The target was the secretion system C-terminal sorting domain-containing protein from Poribacteria bacterium.

Target sequence: MSSETVYNYPNPFRSSQGTTFRYVANEEVEEITVQIFNLNGEPIGILRRNGDGDIKWPNPDLNFGLYVYQMEVQLGTGQTRTFQRLLQVE

Starting nanobody (VHH), numbered sequentially along the chain: QVQLQESGGGLVQAGGSLRLSCAASGSLSGLLASGWYRQAPGKEREFVAAIARSGKTYYADSVKGRFTISRDNAKNTVYLQMNSLKPEDTAVYYCAVFIMPRRLISYWGQGTQVTVSS

Modelled complex:
């Protein structure tokens, strides 16, 4: 059985609501980085957090549509995990 | 390289239905999502629907409940079932594929005309 390890909520979201990025795992997390791209591959934002926890993105100034985010999770072991997901601004 | 071939466009009366298809050829390694965009004359291209690698679907508010995106992985084909069509749905519909091996690359089809008469 699989479960969502990486997601954002709400998704879709309105820019005025913002969204929250979450990594779900039973392992020690040293740092989480979320980089956001438009569909042309241009970076439009980056968010970082030390340790496990949610990363909030309040009121991003984005047009309606789809974007991609890449979450990089640096574990206490030194290992890095990378995930890519879609987010929708409505 | 990825090549996309749309089909299924045409003329239909309001309230009618069409099914668009987008067949992909080439390597889909690193696929994030496939989707549909549309562009009406004098307007910017706008998002319609997308389906992520995971199967999660996304829709523009203007089409929710009327359009359904689906995928046949065996045929590398994405479909857009368009029901309850309205004249404002008239546009050129473009298939798109988004791939991120080391950077995001987008591929687009040449477009298929959908015309909804009142």
């Amino acid at each position: 059985m699989s479960s969502e390890t990486v997601y954002n909520y709400p998704n879709p979201f309105r820019s005025s609501q913002g969204t929250t990025f979450r990594y779900v795992a039973n392992e020690e997390v040293e740092e989480i980085t979320v980089q956001i791209f438009n569909l042309n591959g241009e970076p439009i934002g980056i968010l970082r957090r030390n340790g496990d926890g949610d990363i909030k993105w309040p009121n991003p100034d984005l047009n309606f549509g789809l974007y991609v985010y890449q979450m990089e999770v640096q574990l206490g072991t030194g290992q890095t995990r990378t995930f890519q997901r879609l987010l929708q601004v409505e | 390289q990825v090549q996309l071939q749309e089909s299924g466009g045409g003329l239909v009366q309001a309230g009618g239905s069409l099914r668009l298809s987008c067949a992909a050829s080439g390597s889909l390694s690193g696929l994030l999502a496939s989707g549909w965009y549309r562009q009406a004359p004098g307007k910017e291209r706008e998002f319609v629907a997308a389906i992520a690698r995971s199967g999660k679907t996304y829709y523009a508010d203007s089409v929710k409940g009327r359009f359904t995106i689906s995928r046949d992985n065996a045929k590398n084909t994405v479909y857009l079932q368009m029901n309850s069509l309205k004249p404002e749905d008239t546009a050129v519909y473009y298939c798109a594929v988004f791939i991120m091996p080391r950077r995001l690359i987008s591929y687009w089809g040449q477009g298929t005309q959908v015309t909804v008469s009142s």

All structures and binding effects reported here were computed rather than measured and, however plausible, remain predictions.

When Leu104Tyr was introduced into the binder's CDR3, predicted binding weakened. Leu104 had rested against the target's Leu39, Gly41 and Val68. Tyrosine kept these contacts, reached Asn40 and formed a hydrogen bond to the backbone of Leu39. The added contacts did not explain the loss, although this largely nonpolar patch may have suited the compact leucine better. The starting design was retained.

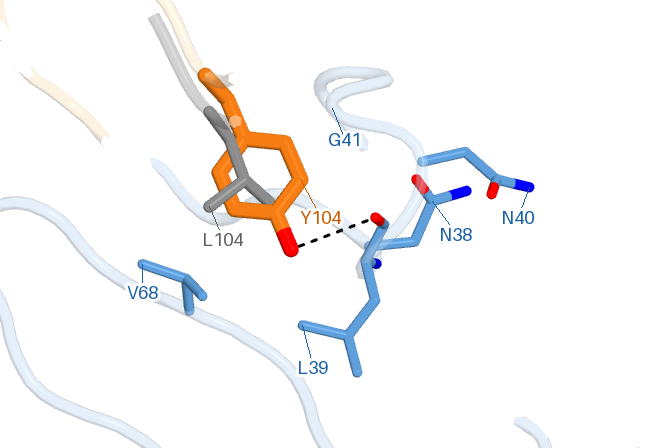
Leu104Tyr is shown with the old side chain in gray, the new one in orange and the target's Leu39, Asn40, Gly41 and Val68 in blue. Here and below, any dashes link polar atoms that lie close in one sampled model; the text counts only contacts that most of the models share.

The Tyr58Phe variant showed better predicted binding than the starting design. This CDR2 residue lay against the target's Leu66, Leu86 and Gln88 both before and after the change. Since only the hydroxyl was removed, a plausible explanation was that a wholly nonpolar ring cost less to bury beside the leucines. This became the best design so far.

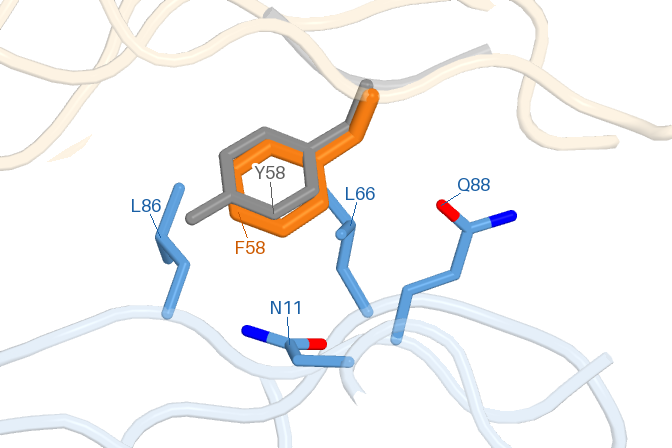
Tyr58Phe is shown with the target's Asn11, Leu66, Leu86 and Gln88.

Ala50Ile and Phe58Pro were evaluated together in CDR2, and the resulting binder was predicted to be much looser than the best design so far. Ala50 had only grazed the target's Leu66, while Phe58 had covered Leu66, Leu86 and Gln88. The variant could not be placed reliably on the target. Proline removed the aromatic ring and may have distorted the backbone, and isoleucine may have crowded the interface, but their effects could not be separated. Both were discarded.

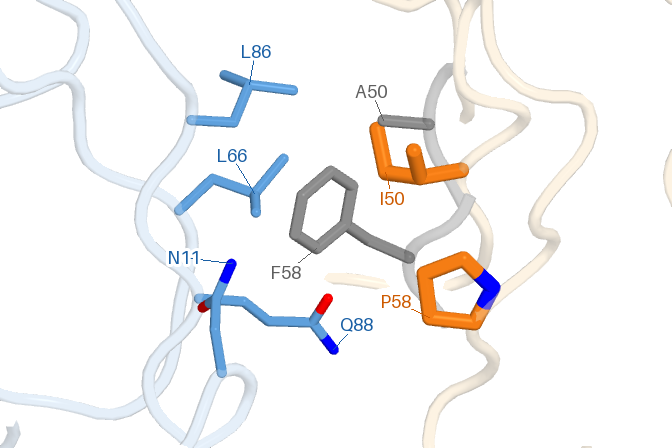
Phe58Pro and Ala50Ile are shown with the target's Asn11, Leu66, Leu86 and Gln88.

With Tyr59Ile in CDR2 and Phe98Leu and Leu104Phe in CDR3, binding was predicted to weaken. Ile59 preserved a backbone hydrogen bond to the target's Gln88, Leu98 still met Leu39, and Phe104 added Asn38 to the neighbors leucine had had. Elsewhere, the binder's Tyr37 reached the target's Leu39, its Phe47 reached Gly65, and its Ser106 bonded to the Leu39 backbone. These gains left the decline unexplained, and none of the changes was kept.

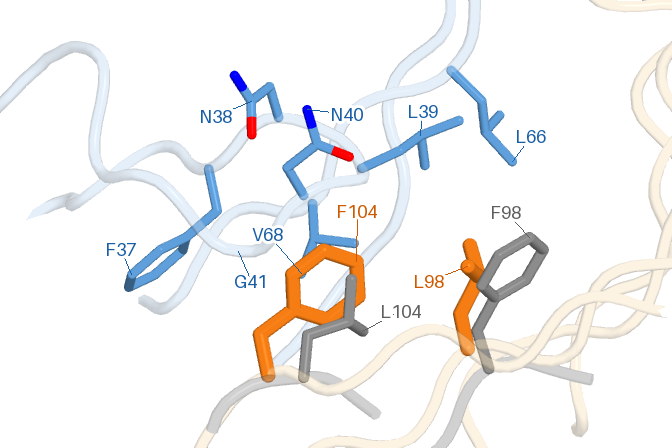
Leu104Phe and Phe98Leu are shown with the target's Asn38, Leu39, Gly41 and Val68.

The variant carrying Ala33Trp in CDR1 and Lys56His in CDR2 showed much poorer predicted binding. Ala33 had sat against the target's Leu86, and Lys56 had brushed Asn11. The binder now adopted a different pose, with Trp33 against the target's Gly41 and Val68 and His56 against Arg85. The indole may have been too large for the space beside Leu86, though a contribution from histidine could not be excluded. The pair was rejected.

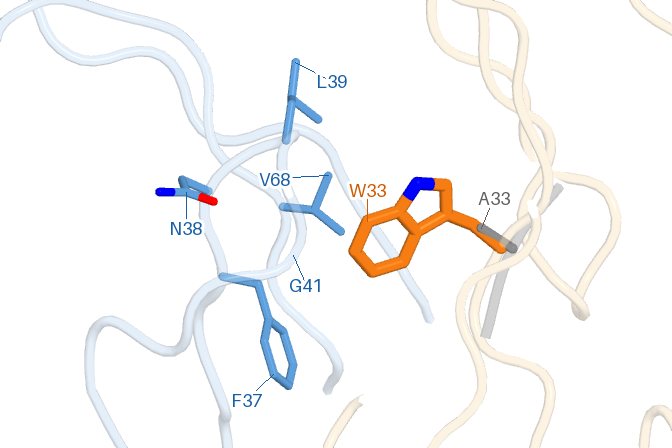
Ala33Trp is shown with the old binder laid onto the new pose, near the target's Phe37, Leu39, Gly41 and Val68.

The next design combined Leu32Ile in CDR1 with Met100Trp and Ile105Lys in CDR3, and was predicted to bind more tightly than the best design so far. Ile32 kept leucine's contacts with the target's Val68 and Gln84 and added Leu86. Met100 had met the target's Phe37 and Gln84, and the broader tryptophan also covered Val68 and Gln70. Residue 105 had no persistent partner in either form. Fuller coverage of the target's strands probably helped, but no single change could be credited. All three were carried forward.

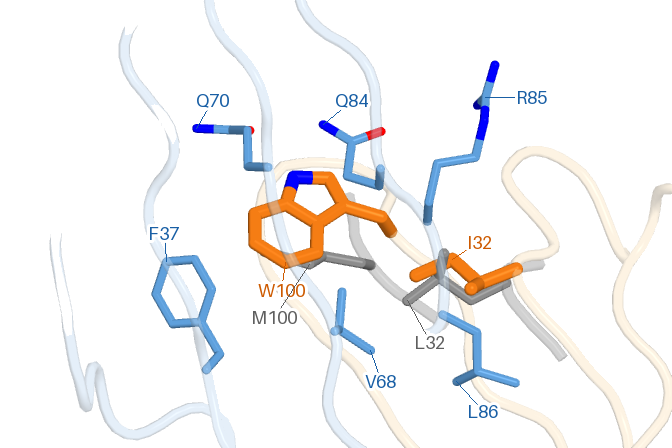
Met100Trp and Leu32Ile are shown with the target's Phe37, Val68, Gln70, Gln84 and Leu86.

When Trp100Arg was introduced, predicted binding fell sharply. Arginine still lay along the target's Phe37 and Gln84 and formed a hydrogen bond to Gln70, but the contact with Val68 was lost. The hydrogen bond apparently did not repay the loss of a flat ring and the cost of placing a charge beside Phe37. Trp100 was retained.

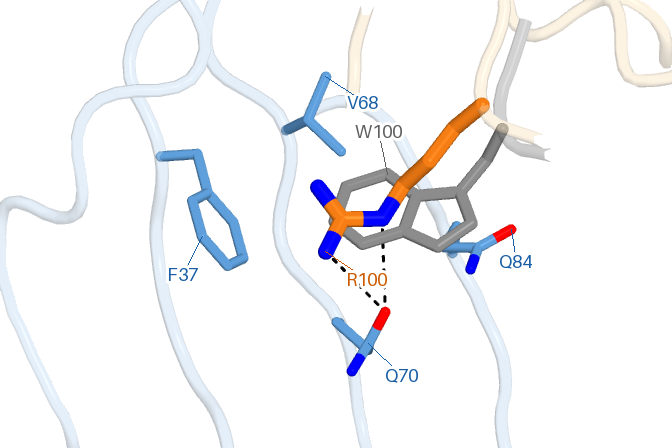
Trp100Arg is shown with the target's Phe37, Val68, Gln70 and Gln84.

The Phe58His variant showed poorer predicted binding. In the best design so far, Phe58 touched the target's Asn11 as well as Leu66, Leu86 and Gln88. Histidine stayed against Leu86 and formed a hydrogen bond to Gln88, but lost Asn11 and Leu66. Together with the tyrosine comparison, this suggested that the site valued nonpolar surface over hydrogen bonding. Phe58 stayed in place.

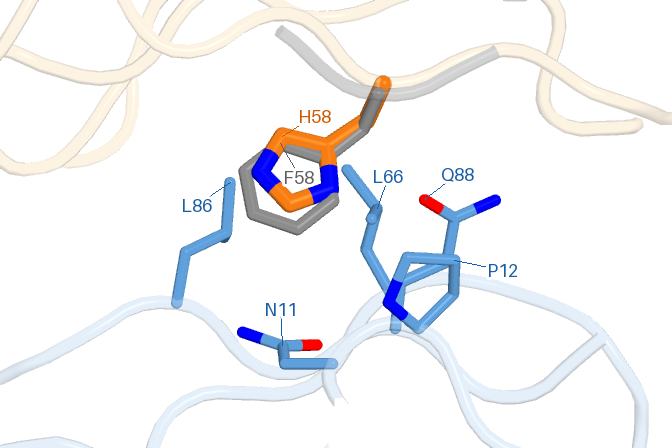
Phe58His is shown with the target's Asn11, Leu66, Leu86 and Gln88.

Ser54Pro was evaluated in CDR2, and the resulting binder was predicted to be about as tight as the best design so far. Serine had made no lasting contact, and proline only skimmed the target's Glu4. The binder's Ala52 newly met the target's Leu86, and its Phe58 met Leu87, without evident benefit. This peripheral position appeared to tolerate a more rigid backbone, but the change was not adopted.

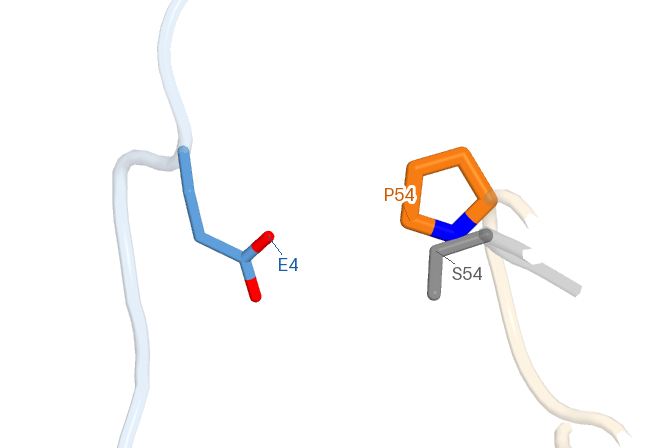
Ser54Pro is shown with the target's Glu4.

Introducing Phe58Trp, Tyr59Asn and Phe98Trp greatly weakened predicted binding. Trp58 kept the target's Leu86 and Gln88, gaining a hydrogen bond to the latter and a contact with Pro12, but left Asn11 and Leu66. Asn59 lacked the backbone hydrogen bond that Tyr59 had made to Gln88, while Trp98 remained against Leu39. The binder's framework also lost the salt bridge from Lys64 to the target's Glu90, along with the presumably unfavorable approach of Asp61 to that residue. This edge of the interface seemed to have loosened, though the responsible change was not isolated. All three were dropped.

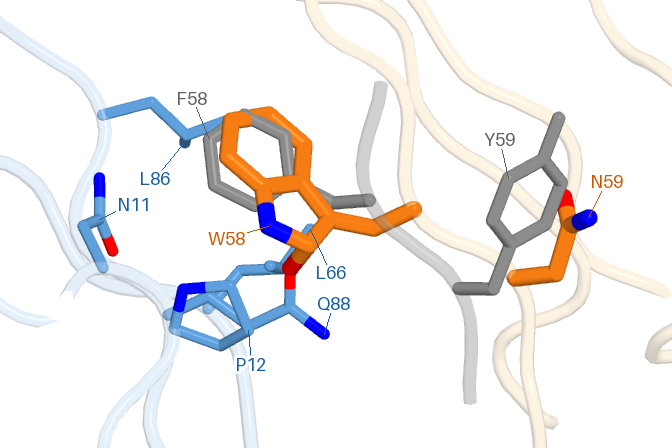
Phe58Trp and Tyr59Asn are shown with the target's Asn11, Pro12, Leu66, Leu86 and Gln88.

The Leu104Met variant bound less well in the prediction. Methionine retained the target's Leu39, Gly41 and Val68 and extended to Asn40, as tyrosine had. The contacts again offered no clear cause. Leucine's short, branched shape may have fitted this patch better than either a flexible chain or a ring, and it was kept.

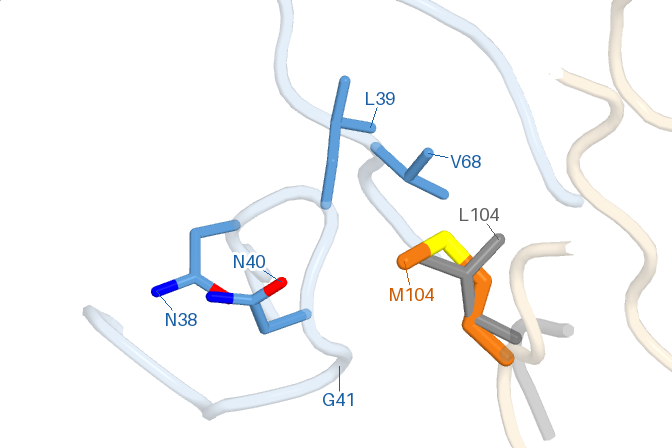
Leu104Met is shown with the target's Leu39, Asn40, Gly41 and Val68.

Ser54Leu in CDR2 was evaluated with Arg102Gly in CDR3, giving a binder predicted to be tighter than the best design so far. Leu54 reached the target's Ser3, whereas serine had lacked a regular partner. Neither arginine nor glycine at 102 engaged the target consistently. The gain could have come from the new peripheral contact, from a freer CDR3 backbone or from the removal of a charge. Both changes were carried forward.

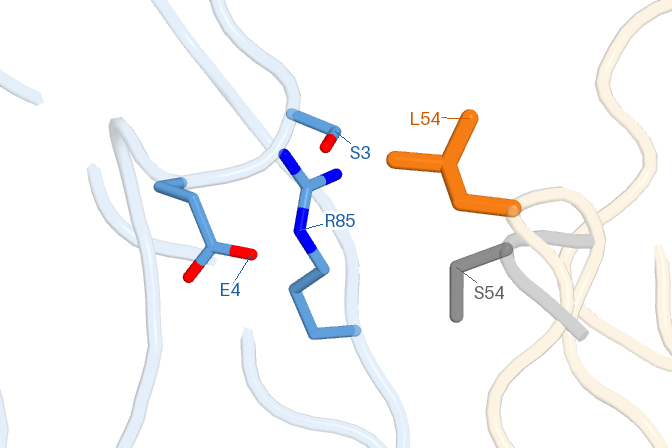
Ser54Leu is shown with the target's Ser3, Glu4 and Arg85.

When Ile99Thr and Trp100Phe were introduced into CDR3, predicted binding stayed about the same. Residue 99 had no stable contact with the target before or after. Phe100 lost Val68 but still covered the target's Phe37, Gln70 and Gln84. A smaller aromatic ring therefore seemed able to do most of tryptophan's work, unless threonine had offset a loss. The best design so far was unchanged.

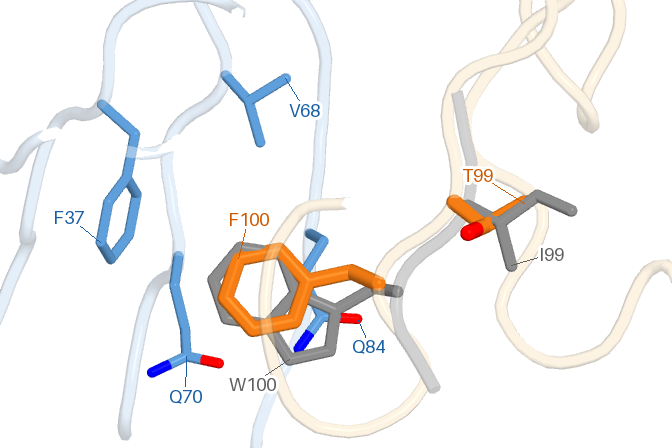
Trp100Phe and Ile99Thr are shown with the target's Phe37, Val68, Gln70 and Gln84.

The Ile32Trp variant showed far poorer predicted binding. In the best design so far, this CDR1 isoleucine nestled among the target's Val68, Gln84, Arg85 and Leu86. With tryptophan, no dependable arrangement of the complex emerged. The site had accommodated both leucine and isoleucine, so the rigid indole was probably too bulky for it. Ile32 was retained.

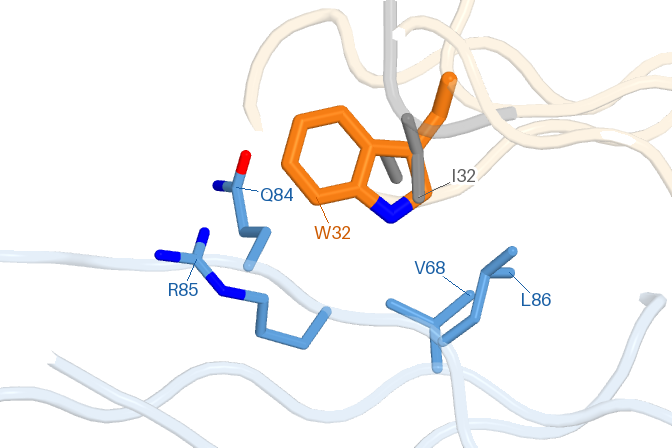
Ile32Trp is shown with the target's Val68, Gln84, Arg85 and Leu86.

Leu54Ile and Trp100Ala were evaluated together, and the binder was predicted to be much looser than the best design so far. Residue 54 moved from the target's Ser3 to Arg85. Ala100 reached only Gln84, giving up Phe37, Val68 and Gln70. The binder's Tyr37 gained a contact with the target's Leu39, but its Ser106 lost a hydrogen bond to that residue's backbone. Removal of the ring was the likelier cause, although it was not tested alone here. Neither change was kept.

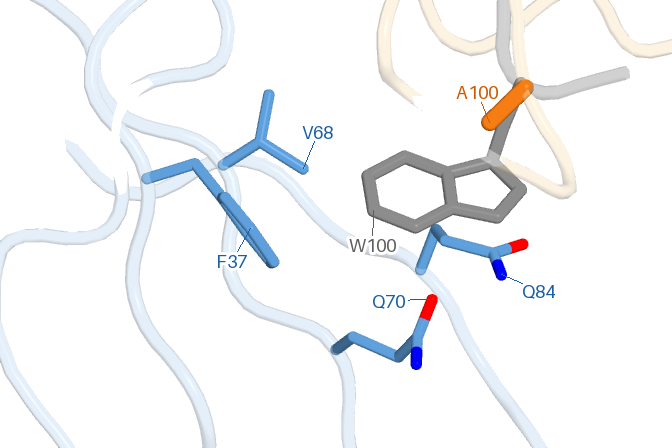
Trp100Ala is shown with the target's Phe37, Val68, Gln70 and Gln84.

When Ala33Gly was introduced into CDR1, predicted binding improved. Alanine had pressed against the target's Leu86, which glycine only grazed. New contacts appeared elsewhere, from the binder's Tyr37 to the target's Leu39, from Phe47 to Gln88 and from Ala50 to Leu66. Removing the methyl group may have let the binder settle closer, a reading consistent with the altered pose of the design containing Trp33. This became the best design so far.

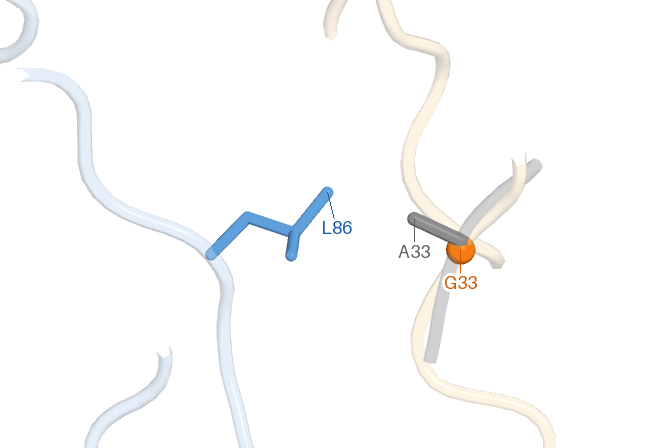
Ala33Gly is shown with the target's Leu86.

The Trp100Ser variant showed poorer predicted binding. In the best design so far, Trp100 covered the target's Phe37, Val68, Gln70 and Gln84 and also formed a hydrogen bond to Gln70. Serine kept only the Gln84 contact. It was presumably too short and polar to cover this surface, and tryptophan was retained.

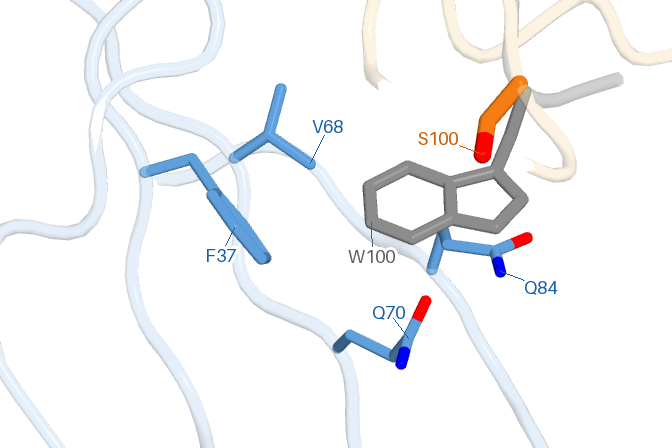
Trp100Ser is shown with the target's Phe37, Val68, Gln70 and Gln84.

A design combining Lys56Gln, Phe58Tyr and Leu104Arg was predicted to bind far more loosely than the best design so far. Gln56 kept lysine's hydrogen bond to the backbone of the target's Asn11 but no longer lay against that residue. Tyr58 stayed on Leu66, Leu86 and Gln88 and formed hydrogen bonds to Asn11 and the Leu86 backbone. Arg104 lost leucine's hold on Leu39, Gly41 and Val68. The binder's Tyr37 also parted from the target's Leu39, and its Ala50 and Phe98 from Leu66. The lost nonpolar contacts probably outweighed the new hydrogen bonds, though the changes could not be judged separately. All were discarded.

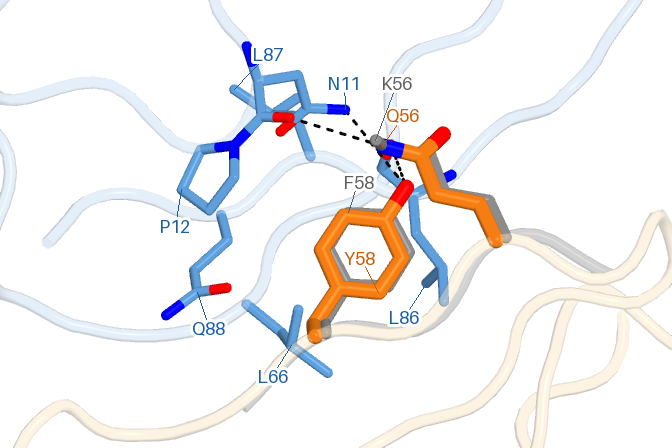
Phe58Tyr and Lys56Gln are shown with the target's Asn11, Leu66, Leu86 and Gln88.

The best design overall was the one obtained with Ala33Gly, which also carried Leu32Ile, Ser54Leu, Tyr58Phe, Met100Trp, Arg102Gly and Ile105Lys. It was predicted to bind far better than the starting nanobody, and its interface was modelled with confidence.

Final sequence: QVQLQESGGGLVQAGGSLRLSCAASGSLSGLIGSGWYRQAPGKEREFVAAIARLGKTFYADSVKGRFTISRDNAKNTVYLQMNSLKPEDTAVYYCAVFIWPGRLKSYWGQGTQVTVSS

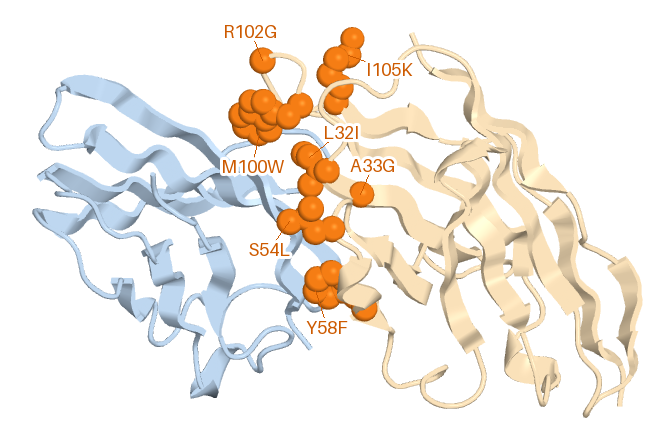
The whole final complex is shown with the target in pale blue, the binder in pale orange and side chains that differ from the start as orange spheres.

Overall, the predictions favored close nonpolar coverage of the target's strands around Phe37, Leu66, Val68 and Leu86, and of the loop residue Leu39. On the binder, they favored phenylalanine at 58 against the target's Leu66, Leu86 and Gln88, and an aromatic ring at 100 across Phe37, Gln70 and Gln84, where phenylalanine appeared comparable to tryptophan. Medium, branched aliphatic side chains suited binder positions 32 and 104, with isoleucine between the target's Val68 and Leu86 and leucine against Leu39, Gly41 and Val68. Glycine was preferred at 33.

The binder's Tyr37, Phe47, Ala50 and Phe98 completed the nonpolar surface. Hydrogen bonds from its Lys56, Tyr59 and Ser106 to the target's Asn11, Gln88 and Leu39, respectively, and the salt bridge from Lys64 to Glu90 accompanied it, but were not tested in isolation. Like charges remained close between the binder's Arg53 and the target's Arg85, and between Asp61 and Glu90.

The predictions argued against tryptophan at 32 and probably at 33, small or charged side chains at 100, polar rings at 58, and each replacement tried for Leu104. Additional hydrogen bonds did not appear to compensate for a poorer nonpolar fit.